# Reshaping a minibinder's interface with the YhfW Rieske domain

The target was the Rieske domain of YhfW, a putative Rieske 2Fe-2S iron-sulfur protein from Bacillus subtilis.

Target sequence: KPDVQFEDISPGEGKAVTINGRRAGAFRDETGCLHLVDTTCTHLGCEVEWNDSEHTWDCPCHGSRFKPSGEVVEGPAIKPLKQIDLD

Starting minibinder: GPESAEEAMERLERIWTSAFRKWLRERGIDPDNATEEDVEAFIEYMKNRHFGGDEARMREAWGEVFGPEITAEEAERRIREALLEYLRERRRR

This is the structural model for those sequences.
Amino acid sequence: KPDVQFEDISPGEGKAVTINGRRAGAFRDETGCLHLVDTTCTHLGCEVEWNDSEHTWDCPCHGSRFKPSGEVVEGPAIKPLKQIDLD
Amino acid sequence: GPESAEEAMERLERIWTSAFRKWLRERGIDPDNATEEDVEAFIEYMKNRHFGGDEARMREAWGEVFGPEITAEEAERRIREALLEYLRERRRR
Repeated sequence: KPDVQFEDISPGEGKAVTINGRRAGAFRDETGCLHLVDTTCTHLGCEVEWNDSEHTWDCPCHGSRFKPSGEVVEGPAIKPLKQIDLD
Repeated sequence: GPESAEEAMERLERIWTSAFRKWLRERGIDPDNATEEDVEAFIEYMKNRHFGGDEARMREAWGEVFGPEITAEEAERRIREALLEYLRERRRR
């Protein structure tokens, strides 16, 4: 697994990354497992940004917010962020 | 129940303020010394990054969320004022 490129991401922390030219977000959970999401907001396609105070992915276009693993917290988005599988 | 336009606006203010704090930190700008010029530079940065550099697109997006209760022009003014108020609170000490 290519966890070496993400080793500076601590448990509970998220970071915008680029994976093979694709914009993405990486979140390391409390067990040390890495979750990768496409940072394209599922409402109208704006790029979401990591909020390191509230630990969410926030969309500045229409105010959608997503859990670190991508599930919707607040709309107008209704679908989760797309999961990225490196394998 | 359904989120009011005011609740959505307050959430957007918080989202942009959090992004502004991060933007300042990434650029090594001490928030206690940040200026209105930094606020304008940040807003331009967000426009380019998230709205394709098109101010009209930014305002249209907010109009879709807030409806007639909060106009797009009012939403933009509130975003700018939230950022300026954050700076004023930093300097009040």

All structures and changes in binding described here were predicted by computation, and none was measured.

## The first two helices

The first mutant had glutamate in place of the binder's Asn48, and its predicted effect was, in a word, neutral. Neither side chain at this second-helix position kept in contact with the target, so the added charge had no evident partner. The starting design remained the parent sequence.

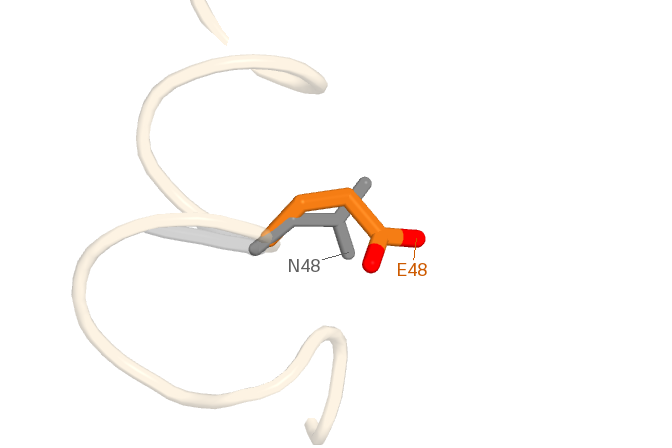
Glutamate in place of Asn48, with the old side chain gray and the new one orange; target residues, blue in the close-ups, are too distant to appear here. These views use one predicted model apiece and draw its polar contacts as dashes; the discussion ignores those that don't recur across predictions.

Glutamate in place of Ile15, together with tyrosine in place of His50, appeared highly detrimental to predicted binding. Ile15 had rested against the target's Asp58, Gly63 and Arg65, while His50 had touched its Glu47 and Pro60. The mutant could not be placed reliably on the target, and this pairing alone could not show which replacement was responsible. It was discarded.

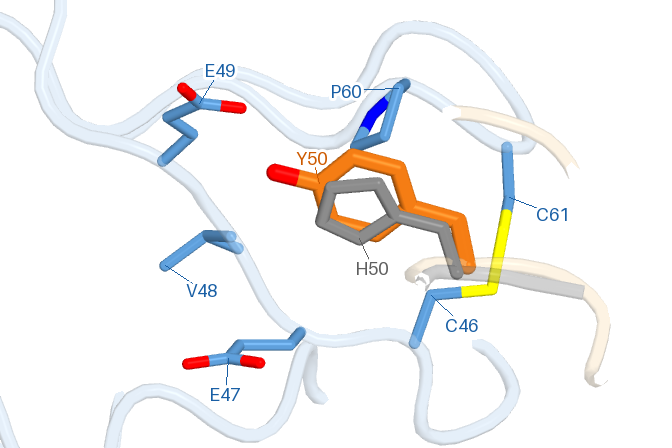
Tyrosine in place of His50, laid onto the parent's pose, near target residues Cys46, Glu47, Glu49, Pro60 and Cys61.

Carrying glutamine in place of Arg11, the binder formed a weaker predicted interaction than the parent sequence did. From the first helix, Arg11 had made a salt bridge with the target's Glu74 and hydrogen bonds to the backbone of Gly63 and Gly75. The mutant's position was uncertain, but a shorter, uncharged side chain probably could not sustain that network. Arginine stayed.

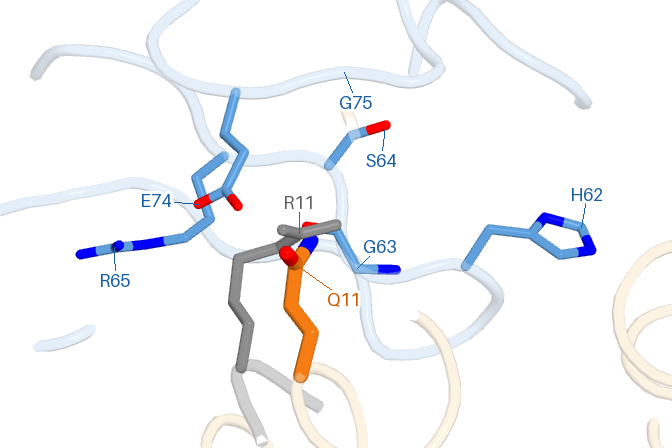
Glutamine in place of Arg11, near target residues Gly63, Arg65, Glu74 and Gly75.

The binder bearing methionine in place of Ile15 was predicted to fall far short of the parent sequence. No dependable binding arrangement emerged. Since methionine is also hydrophobic, the compact, branched shape of isoleucine may have been what suited the target surface at Asp58, Gly63 and Arg65. Ile15 was retained.

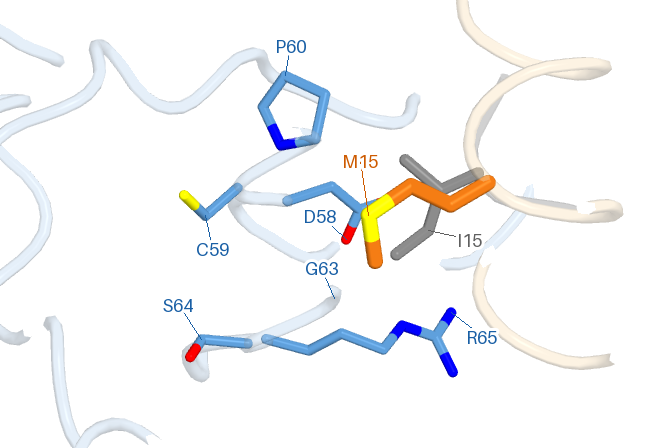
Methionine in place of Ile15, near target residues Asp58, Gly63 and Arg65.

For tyrosine in place of His50 on its own, the one-word prediction was "better". Histidine had touched the target's Glu47 and Pro60 and hydrogen-bonded to the Glu47 backbone. Tyrosine spread across Cys46, Glu49, Pro60 and Cys61 and hydrogen-bonded to Glu49, although the binder's Ala61 lost a backbone bond to the target's His62. The larger ring likely covered these loops more fully. This mutant became the parent sequence, and it pointed to Glu15 as the likely trouble in the earlier pair.

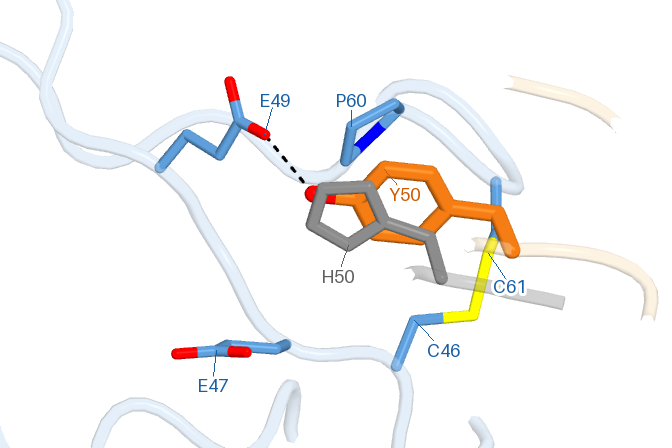
Tyrosine in place of His50, near target residues Cys46, Glu47, Glu49, Pro60 and Cys61.

## The edge facing target residues Asn51 to Ser53

Threonine in place of Ser18 appeared inconsequential for predicted binding. Serine had hydrogen-bonded to the target's Asn51, whereas threonine simply leaned against it. Either the bond was worth little or the new packing made up for it. The parent sequence was unchanged.

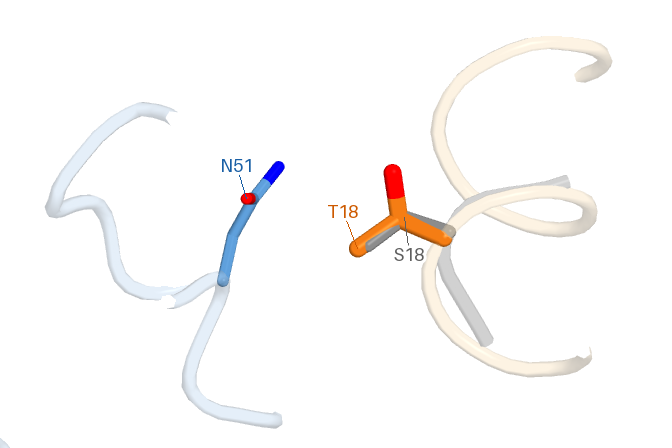
Threonine in place of Ser18, beside the target's Asn51.

With tyrosine in place of Ser18 and methionine in place of Arg49, the modelled interaction was much weaker than that of the parent sequence. Tyr18 lay against the target's Asn51 and bonded to the backbone of Asp52, but Met49 gave up arginine's salt bridges with Glu47 and Glu49. The binder's Arg21, Arg25 and Tyr50 also lost polar contacts, while its Lys22 gained a salt bridge. Added bulk, lost charge or both could have been to blame, and neither replacement was kept.

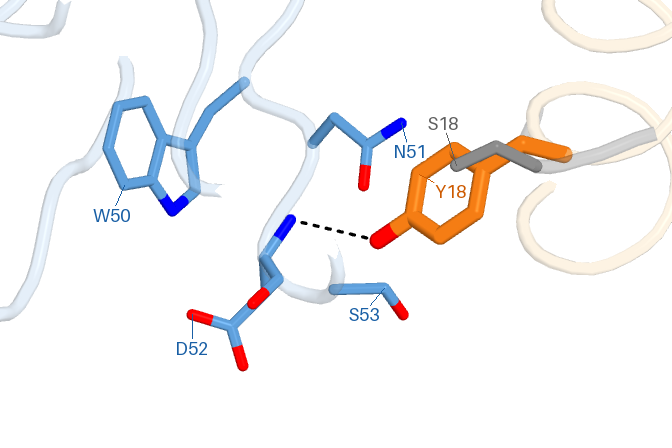
Tyrosine in place of Ser18, near target residues Trp50, Asn51, Asp52 and Ser53.

The binder bearing isoleucine in place of Arg25 performed like the parent sequence in the prediction. Arginine's salt bridge with the target's Asp52 disappeared, and isoleucine found no lasting partner. That charge pair therefore seemed dispensable, as salt bridges exposed to water often are. With nothing gained, Arg25 stayed.

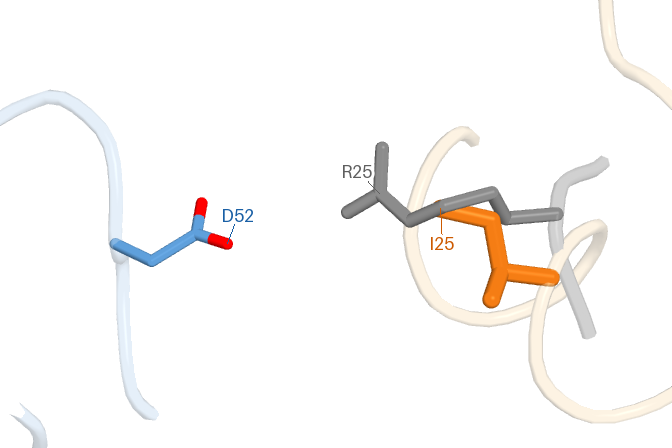
Isoleucine in place of Arg25, near the target's Asp52.

## Around the target's Pro60 loop

Summed up in a word, the prediction for glutamine in place of Leu12 was "better". Leucine had only packed against the target's Pro60, while glutamine hydrogen-bonded to the backbone of both Pro60 and Gly63. An amide can satisfy exposed backbone groups that a hydrocarbon can only cover, which plausibly explained the gain. Gln12 joined the parent sequence.

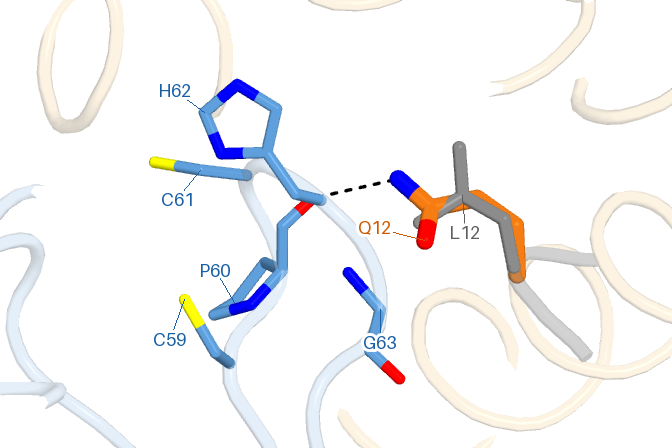
Glutamine in place of Leu12, beside target residues Cys59 to Gly63.

Phenylalanine in place of Ala19, combined with leucine in place of Ala75, appeared beneficial to predicted binding. Ala19 had only grazed the target's Glu49, but the phenyl ring settled against Glu49, Asp58 and Pro60. Position 75, in the fourth helix, had no persistent target contact with either side chain. Gains elsewhere included a bond from the binder's Gln12 to the target's Cys61 backbone, and losses included the bond from Tyr50 to Glu49. Filling the space at position 19 was the likelier explanation, though it was never tested separately. Both replacements entered the parent sequence.

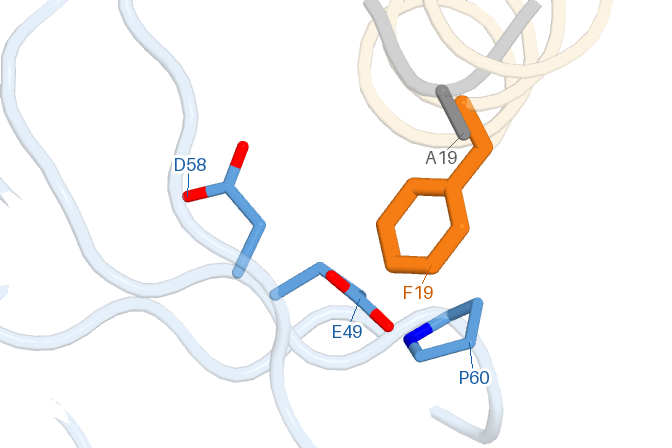
Phenylalanine in place of Ala19, near target residues Glu49, Asp58 and Pro60.

Carrying lysine in place of Arg11 and tyrosine in place of Arg57, the binder was predicted to interact far more weakly than the parent sequence. Lysine kept the salt bridge with the target's Glu74 and the bond to the Gly63 backbone, but not the bond to Gly75. Arg57, in the third helix, had merely brushed the target's Leu44, and tyrosine made no stable contact. The binder's Gln12, Lys22 and Arg49 also lost polar contacts. Arginine's branched tip may have offered more than charge at position 11, but the paired replacements left this unproven. Both were dropped.

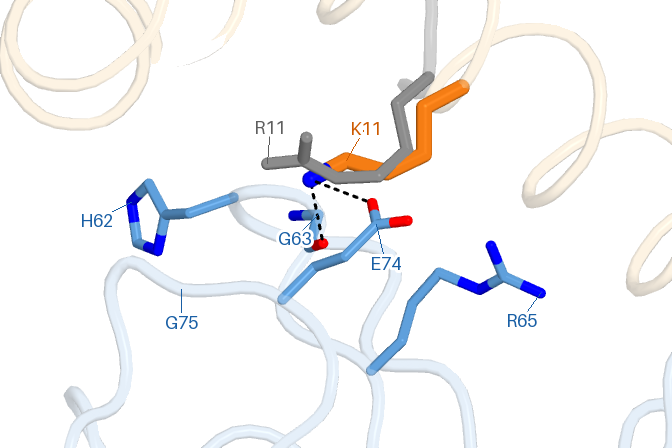
Lysine in place of Arg11, near target residues Gly63, Arg65, Glu74 and Gly75.

## The target surface at Cys46, Glu47 and Cys61

The binder bearing methionine in place of Gln12 and glutamine in place of Tyr50 greatly underperformed the parent sequence in the prediction. Met12 packed against the target's Pro60, Cys61 and His62 without glutamine's backbone hydrogen bonds. In the parent, Tyr50 now covered Cys46, Glu47, Pro60 and Cys61 and bonded to the Glu47 backbone. Gln50 kept that bond but no longer reached Pro60 or Cys61. Either loss could have mattered, and the parent sequence stood.

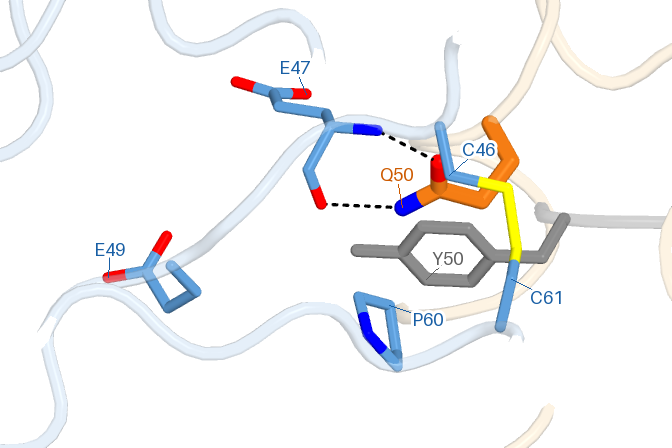
Glutamine in place of Tyr50, near target residues Cys46, Glu47, Pro60 and Cys61.

The one-word prediction for isoleucine in place of Tyr50 was "worse". Of tyrosine's partners on the target, isoleucine touched only Cys61, and the binder's Ile15 lost contact with Pro60. A smaller, nonpolar side chain apparently could not span the site, so tyrosine stayed.

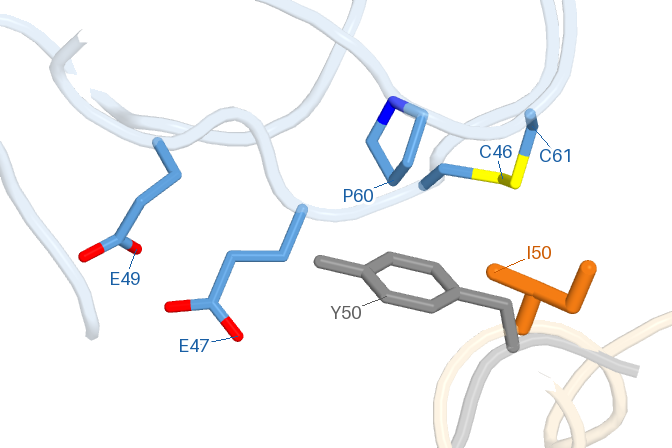
Isoleucine in place of Tyr50, near target residues Cys46, Glu47, Pro60 and Cys61.

Glutamine in place of Tyr50, this time alone, appeared strongly detrimental to predicted binding. It preserved the bond to the target's Glu47 backbone and touched Glu47 and Pro60, but lost Cys46 and Cys61. The hydrogen bond thus seemed insufficient without the ring's coverage. This replacement, again discarded, could by itself account for the earlier double mutant's decline, leaving the effect of Met12 unknown.

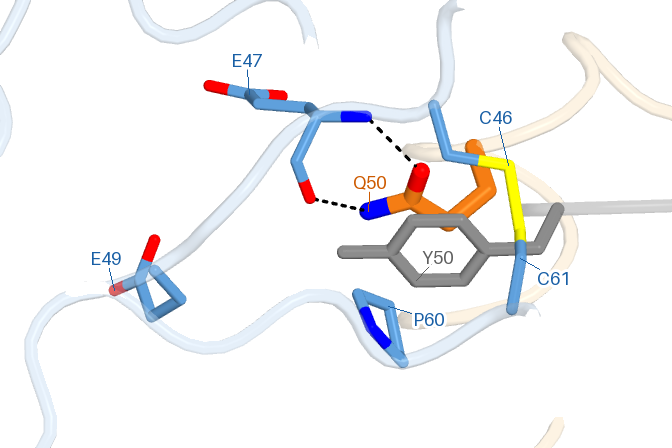
Glutamine in place of Tyr50, near target residues Cys46, Glu47, Pro60 and Cys61.

Carrying leucine in place of Tyr50, the binder formed a much weaker modelled interaction than the parent sequence did. Leucine held on to the target's Pro60 and Cys61 but lost Cys46 and Glu47, along with the hydrogen bond. Hydrophobicity alone again seemed inadequate, although the contacts did not explain why leucine fared worse than isoleucine. Tyr50 was kept.

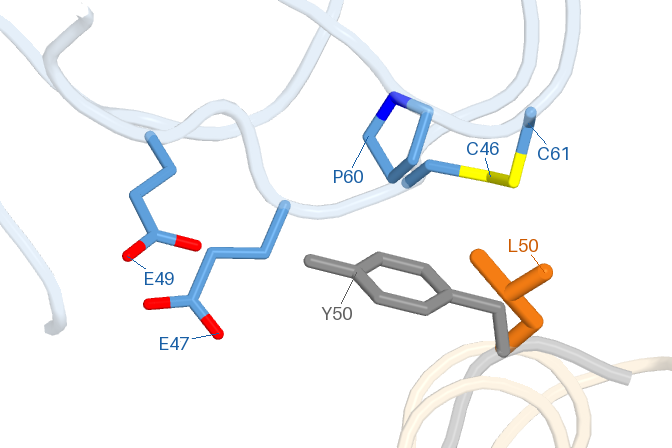
Leucine in place of Tyr50, near target residues Cys46, Glu47, Pro60 and Cys61.

The binder bearing aspartate in place of Arg11 and lysine in place of Tyr50 was predicted to trail the parent sequence by a wide margin. Its placement was too uncertain to assign contacts. Aspartate would bring a negative charge near the target's Glu74, and lysine would remove the ring lying over Pro60 and Cys61, but their effects could not be separated. Neither was adopted.

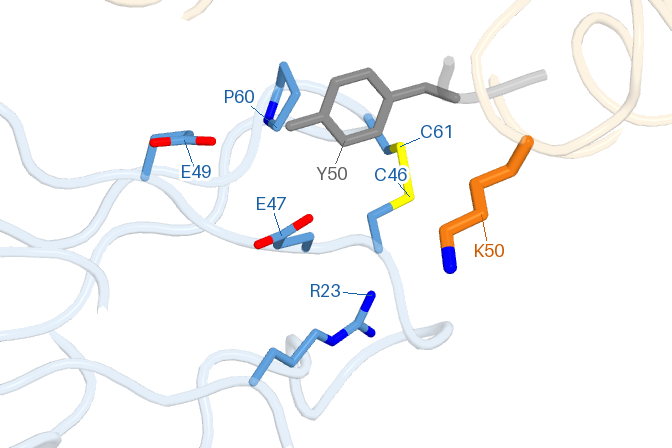
Lysine in place of Tyr50, laid onto the parent's pose, near target residues Cys46, Glu47, Glu49, Pro60 and Cys61.

## The interface as a whole

The best design carried Gln12, Phe19, Tyr50 and Leu75. It was predicted to bind far better than the starting design, with a confidently modelled interface.

Best design: GPESAEEAMERQERIWTSFFRKWLRERGIDPDNATEEDVEAFIEYMKNRYFGGDEARMREAWGEVFGPEITAEELERRIREALLEYLRERRRR

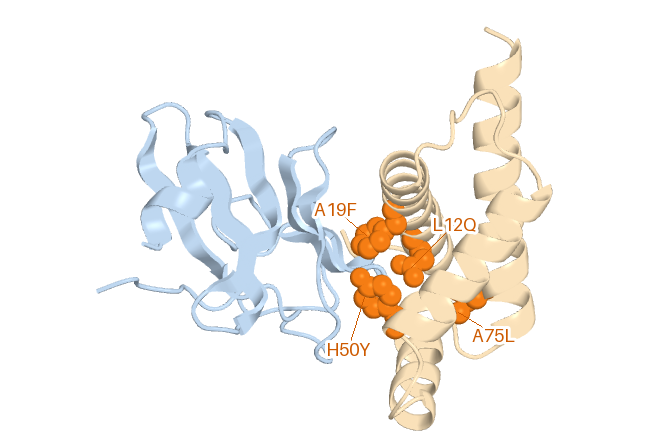
The whole final complex, with the target pale blue, the binder pale orange and the side chains that differ from the start as orange spheres.

The predictions favored a binder that surrounded the target's Pro60 to Gly63 loop with both close packing and backbone hydrogen bonds. On the binder, they favored arginine at 11 to engage the target's Glu74 and nearby glycines, glutamine at 12 to bond to the loop backbone, and branched isoleucine at 15. At 50 they favored tyrosine, whose ring spanned the target's Cys46, Glu47, Pro60 and Cys61. Phenylalanine at 19 probably helped, though it arrived together with Leu75. Trp16, Met46, Met58 and Trp62 also contacted the loop but were never varied.

Glutamate at 48, threonine at 18 and isoleucine at 25 made little predicted difference. The predictions argued against glutamine at 11, methionine or probably glutamate at 15, and aliphatic or amide side chains at 50. Other charged residues at 11, bulk at 18 and loss of Arg49 also called for caution, although each was tested only alongside another replacement.